Student: The target is the manganese transport regulator from Bacillota: MNHKDKFHTVRGYALQNQGSQDLTPSMEDYLEMIYRLSRDKKYTRINDLAVALNVQPPSATKMVRRLAKANYLKYERYGAVELTPKGEEMGAKLLKRHQTLESFFRLLGVTENLLKDTEKIEHSLSEETLNCISVFMEFTRTHPEIIKLFHQYLQANKHKLKT

The starting binder is a nanobody, numbered sequentially along its chain: EVQLVESGGGVVQPGGSLRLSCAASGFTLSSYYMYWYRQAAGIERELIAAIRSGRPGSYVDSVKGRFTISRDNSENTMYLQMNSLRAEDTGLYYCARLRSRSDGPGGGFGYIWGQGTLVTVSS

All structures and binding outcomes here come from computation rather than experiment.

Does changing the binder's serine 58 to tyrosine compromise binding?

Tutor: Yes, it is predicted to. In CDR2, Ser58 hydrogen-bonds to the backbone of target Val51 and rests against Val51 and Asn54. The mutant has no reliable pose, so I can only infer that the ring is too bulky. The starting design remains the current lead.

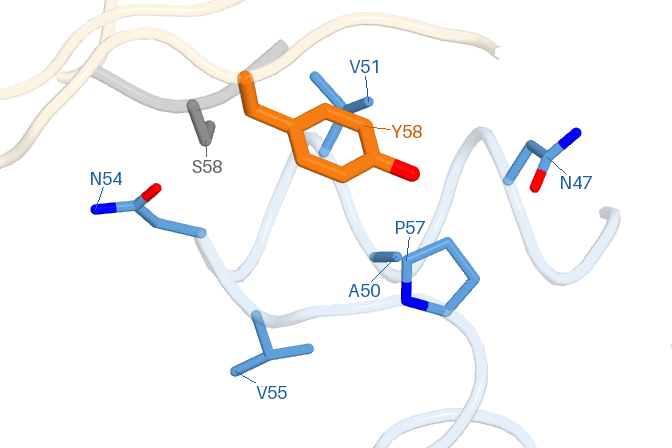
Serine 58 to tyrosine, with the old side chain gray, the new one orange, and target residues, including Val51 and Asn54, blue. Each close-up shows one of several predicted models, with close polar atoms joined by dashes; only those that persist from model to model count as bonds in the text.

Student: Is changing tyrosine 111 to leucine expected to increase affinity?

Tutor: Yes, a large increase is expected, and this becomes the current lead. Either residue at this CDR3 position only grazes target Leu37, so local contacts don't explain it. Elsewhere, binder Glu44 and Arg55 gain salt bridges to target Arg45 and Glu119, respectively, and binder Leu47 gains a backbone hydrogen bond to target Asp48, though Ser58 loses its packing against target Val51. Perhaps the nanobody settles differently.

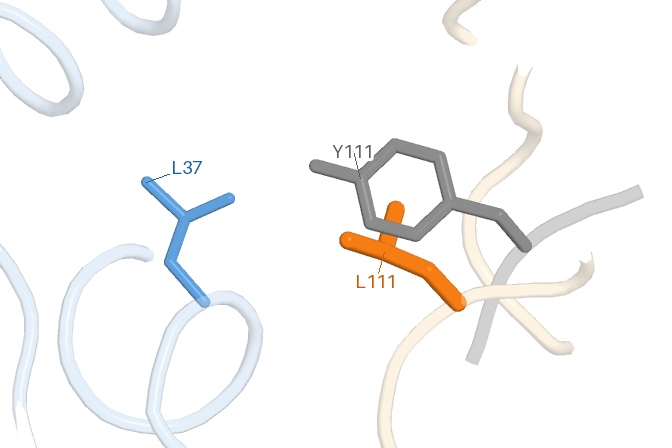
Tyrosine 111 to leucine, beside target Leu37.

Student: Would it bind better or worse after changing serine 31 to tryptophan and serine 53 to histidine?

Tutor: Worse, the predictions say. In CDR1, Ser31 only skims the target, while tryptophan leans on target Thr111. In CDR2, histidine gives up Ser53's hydrogen bond to the backbone of target Glu112. Binder Tyr33 also loses contact with target Met33. The new packing may not repay those losses.

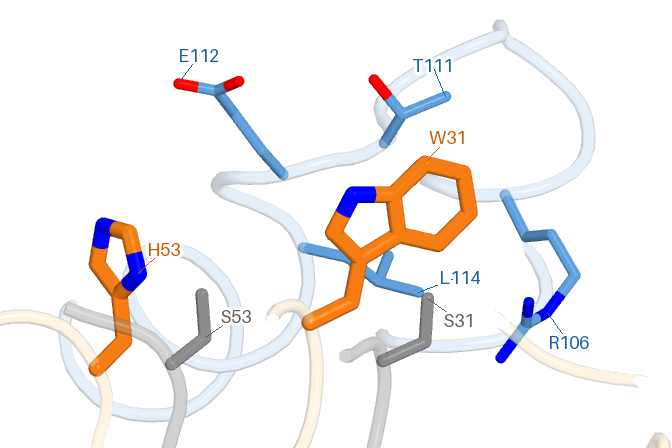
Serine 31 to tryptophan and serine 53 to histidine, near target Thr111 and Glu112.

Student: What happens to binding in the serine 58 to alanine mutant?

Tutor: Predicted binding drops sharply. Alanine sits against target Val51 and Asn54 but has no hydroxyl to bond with the Val51 backbone. That bond probably matters, and a new contact between binder Phe109 and target Leu95 doesn't compensate.

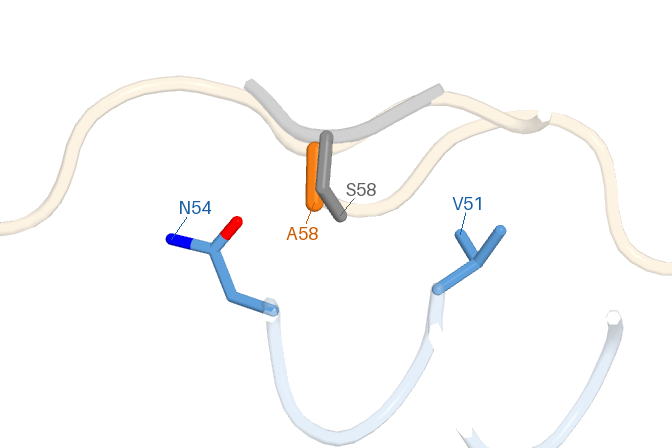
Serine 58 to alanine, with target Val51 and Asn54.

Student: Does arginine 101 to leucine compromise binding relative to the current lead?

Tutor: No, it is predicted to roughly match it, and the lead stays. In CDR3, Arg101 hydrogen-bonds to target Thr100 and the backbone of Lys96. Leucine loses both bonds but still touches target Gln99. Meanwhile, the backbone of binder Gly108 bonds to Gln99 and binder Phe109 meets target Leu95, which may balance things.

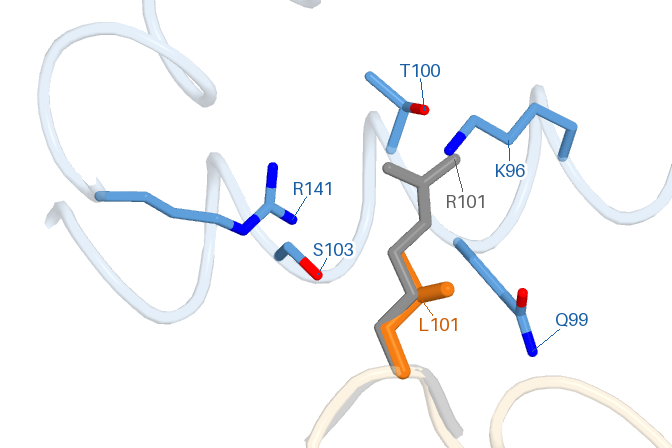
Arginine 101 to leucine, near target Lys96, Gln99 and Thr100.

Student: Is leucine 98 to valine expected to increase affinity?

Tutor: No, a large decrease is expected. Leu98 in CDR3 lies against target Met33 and Arg36, whereas the shorter valine reaches only Arg36. Binder Arg101 also ends up near target Lys96, another positive charge. Lost hydrophobic contact and added repulsion could both contribute.

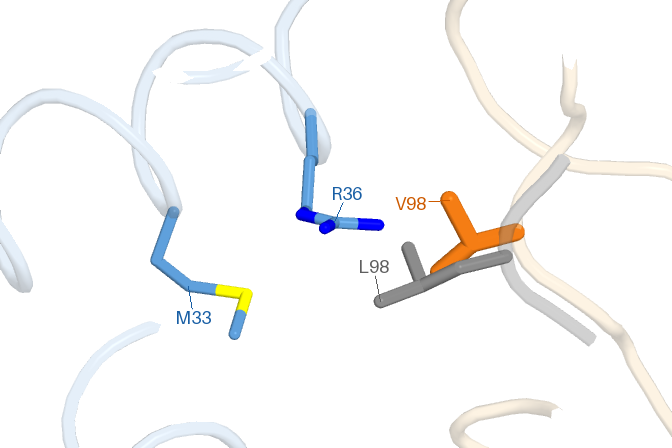
Leucine 98 to valine, with target Met33 and Arg36.

Student: Would binding be better or worse with tyrosine 35 to valine and glycine 110 to aspartate?

Tutor: Worse, as modelled. The binder's Tyr35, in CDR1, rests on target Ala52, and Gly110 in CDR3 brushes target Arg36 and Arg39. Neither replacement holds a steady contact. Other contacts shuffle: binder Arg99 gains a salt bridge to target Glu102, for example, while binder Leu47 also leaves Ala52. Uncovering Ala52 may be part of the cost.

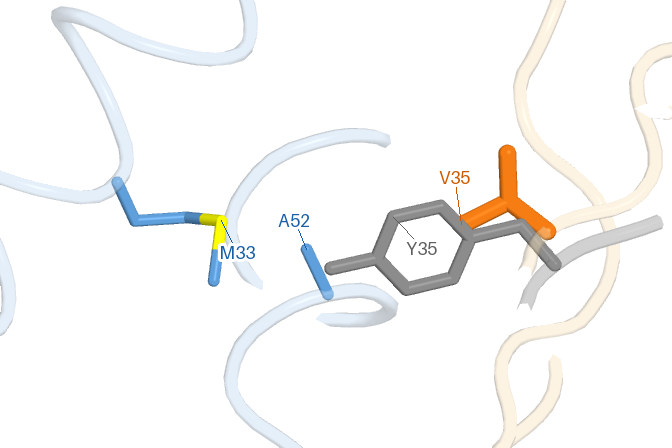
Tyrosine 35 to valine, with target Met33 and Ala52.

Student: What happens with tyrosine 33 to phenylalanine plus glycine 108 to phenylalanine?

Tutor: Computed binding falls steeply. Tyr33 in CDR1 nestles against target Met33, Leu115 and Glu119, hydrogen-bonding to the last, while Gly108 in CDR3 grazes target Leu95 and Gln99. The mutant can't be placed with confidence. The missing hydroxyl could be responsible, as could a bulky ring replacing a flexible glycine.

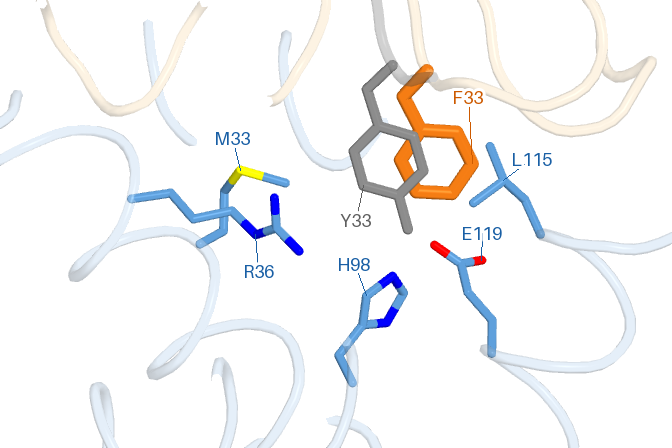
Tyrosine 33 to phenylalanine, among target Met33, Leu115 and Glu119.

Student: Does serine 58 to arginine compromise binding?

Tutor: Yes, severely, according to the prediction. No trustworthy pose emerges to show what replaces serine's bond to target Val51. As with tyrosine, I suspect there is too little room for a large side chain.

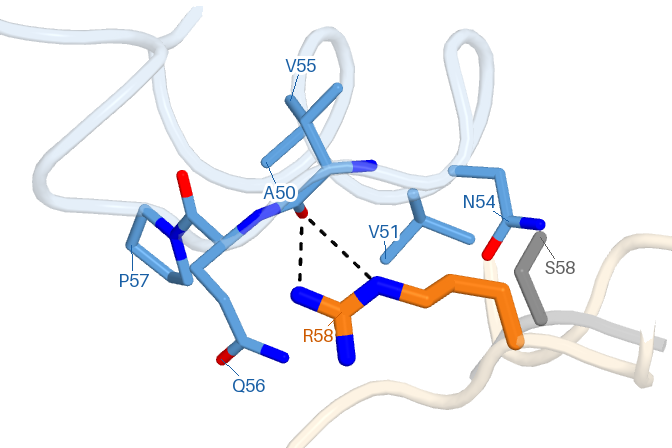
Serine 58 to arginine, near target Val51, Asn54 and Gln56.

Student: Is leucine 98 to phenylalanine, with glycine 104 to serine, expected to increase affinity?

Tutor: Yes, an increase is expected, and both changes join Leu111 in the current lead. Phe98 keeps leucine's contacts with target Met33 and Arg36 and adds Leu37. Position 104 in CDR3 has no lasting contact either way. Binder Tyr33 lets go of target Met33, and binder Arg55 loses its bridge to target Glu119. The ring's wider coverage of this helix plausibly explains the gain, but Ser104 could also help by shaping the loop.

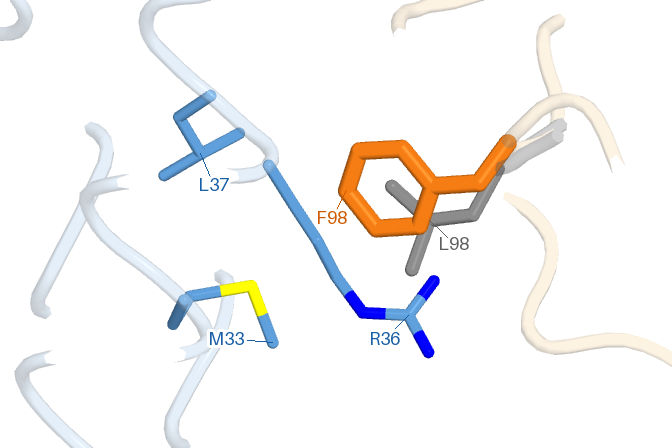
Leucine 98 to phenylalanine, with target Met33, Arg36 and Leu37.

Student: Would that lead bind better or worse after arginine 52 to glycine and phenylalanine 98 to valine?

Tutor: Much worse, by prediction. Glycine removes the salt bridge from Arg52 in CDR2 to target Glu119, and valine keeps target Arg36 but loses Met33 and Leu37. Valine already fares badly here on its own, so the salt bridge's share is unclear.

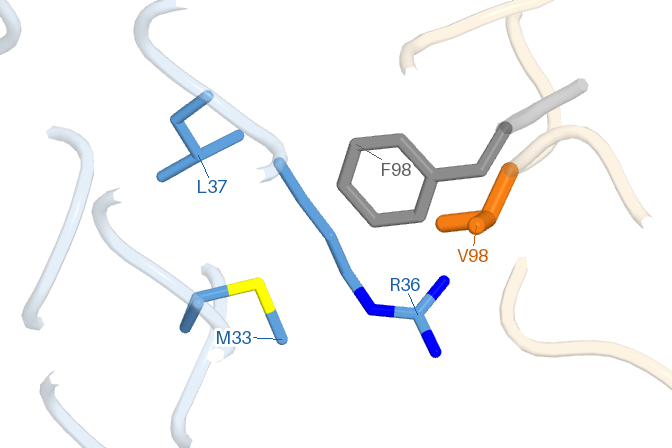
Phenylalanine 98 to valine, with target Met33, Arg36 and Leu37.

Student: What happens in the mutant with serine 58 to asparagine and tyrosine 59 to isoleucine?

Tutor: Modelled binding goes down a long way. Asparagine keeps the bond to target Val51 and adds others to target Asn54 and the Ala50 backbone, while position 59 only brushes Val51 either way. However, two framework contacts disappear: binder Glu44 with target Arg45, and binder Val60 with target Asn47. The extra bonds may come at the price of shifting the nanobody.

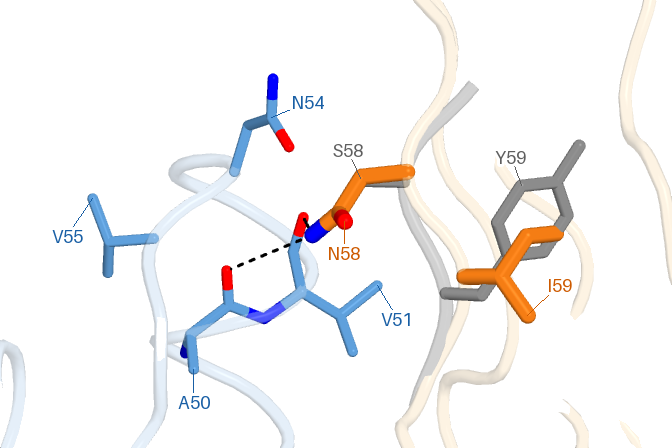
Serine 58 to asparagine and tyrosine 59 to isoleucine, near target Ala50, Val51 and Asn54.

Student: Do serine 100 to glutamate and glycine 110 to tyrosine compromise binding?

Tutor: Yes, a large loss is predicted. Where Ser100 in CDR3 grazes target Gln99, glutamate hydrogen-bonds to it and forms a salt bridge with target Arg36. Tyr110 trades glycine's faint contacts for another with target Asp40. Binder Glu44 again loses its bridge to target Arg45, but the contacts hardly explain so large a drop. The loop may need glycine's flexibility.

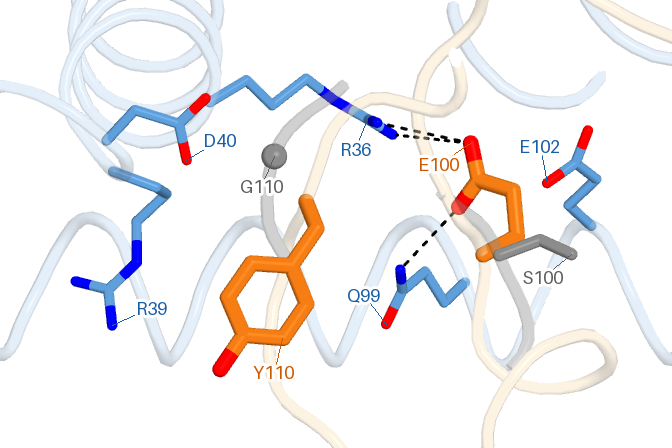
Serine 100 to glutamate and glycine 110 to tyrosine, near target Arg36, Asp40 and Gln99.

Student: Are tyrosine 32 to serine and alanine 50 to isoleucine expected to increase affinity?

Tutor: No, a large decrease is expected. In CDR1, serine loses Tyr32's light touch on target Leu115. In CDR2, Ala50 scarcely reaches target Val51, whereas isoleucine presses on Val51 and Ala52. Some contacts appear, including binder Arg55's bridge to target Glu119, but binder Tyr33, Tyr35 and Val60 lose their packing against target Glu119, Ala52 and Asn47, respectively. Isoleucine may be crowding its neighbours.

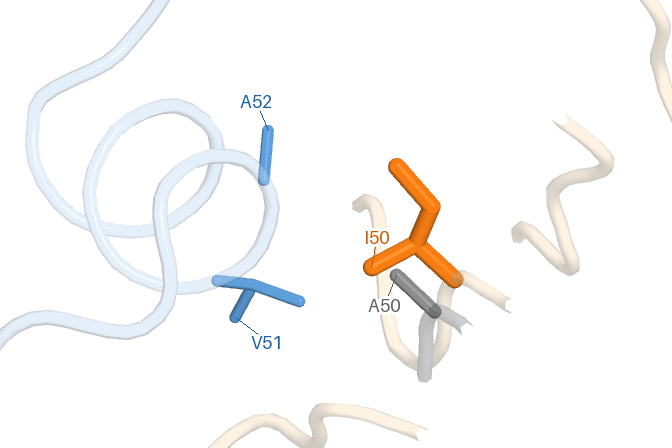
Alanine 50 to isoleucine, with target Val51 and Ala52.

Student: Would binding be better or worse after phenylalanine 98 to tyrosine and glycine 110 to aspartate?

Tutor: Far worse, as computed, with no dependable pose to inspect. A hydroxyl may be unwelcome where Phe98 meets the nonpolar side chains of target Met33 and Leu37. Alternatively, aspartate may distort CDR3, since every mutant replacing Gly110 loses ground, though always alongside another change.

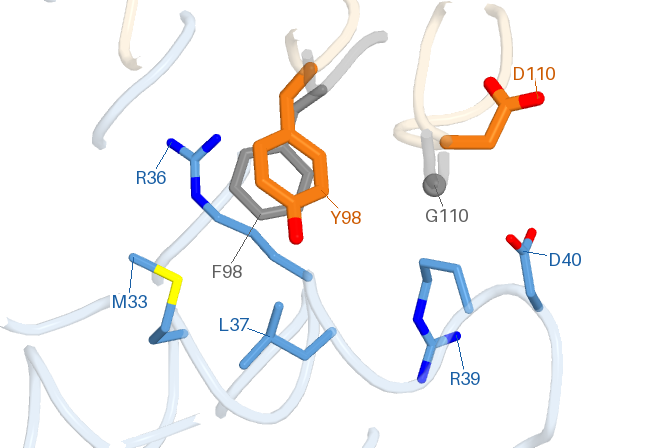
Phenylalanine 98 to tyrosine and glycine 110 to aspartate, near target Met33, Arg36, Leu37 and Arg39.

Student: What happens with phenylalanine 98 to leucine and arginine 101 to lysine?

Tutor: Binding is predicted to go down. Leucine holds target Met33 and Arg36 but loses Leu37, while lysine touches target Gln99 as arginine does. Binder Tyr33 regains target Met33, and binder Tyr35 slips off target Ala52. With Ser104 still present, this supports a benefit from Phe98, although lysine could share the blame.

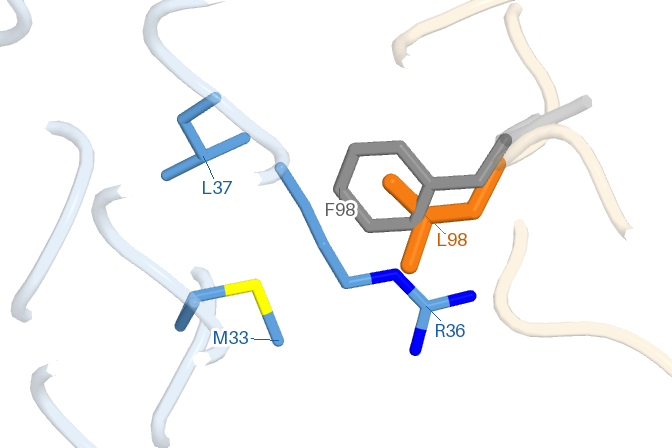
Phenylalanine 98 to leucine, with target Met33, Arg36 and Leu37.

Student: Which design is best overall?

Tutor: The one carrying tyrosine 111 to leucine, leucine 98 to phenylalanine and glycine 104 to serine. It has a confidently modelled interface and is predicted to bind far better than the start: EVQLVESGGGVVQPGGSLRLSCAASGFTLSSYYMYWYRQAAGIERELIAAIRSGRPGSYVDSVKGRFTISRDNSENTMYLQMNSLRAEDTGLYYCARFRSRSDSPGGGFGLIWGQGTLVTVSS

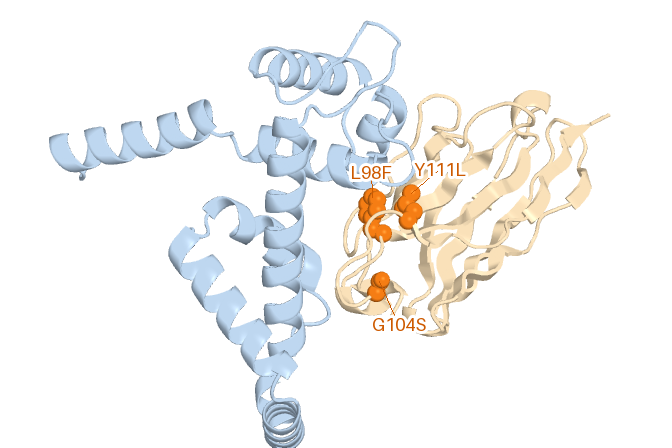
The final complex, with the target pale blue, the binder pale orange, and side chains that differ from the start as orange spheres.

Student: So what does this target want from a binder?

Tutor: The predictions favor a large nonpolar side chain at binder position 98, with phenylalanine covering target Met33, Arg36 and Leu37. At 58 they favor a small hydrogen-bond donor, serine, for the backbone of target Val51. At 111 they prefer leucine to tyrosine, apparently for indirect reasons.

The best design also engages target Glu119 through binder Tyr33 and Arg52, and covers the target helix from Asn47 to Ala52 with binder Tyr35, Leu47 and Val60. The binder's acidic Glu44 pairs with target Lys41 and Arg45. None of those binder residues is changed alone, so their individual worth is uncertain.

The predictions argue against valine at 98, and against bulk or a missing hydroxyl at 58. More tentatively, they disfavor replacing Gly110, or adding contacts at the expense of those the framework already makes.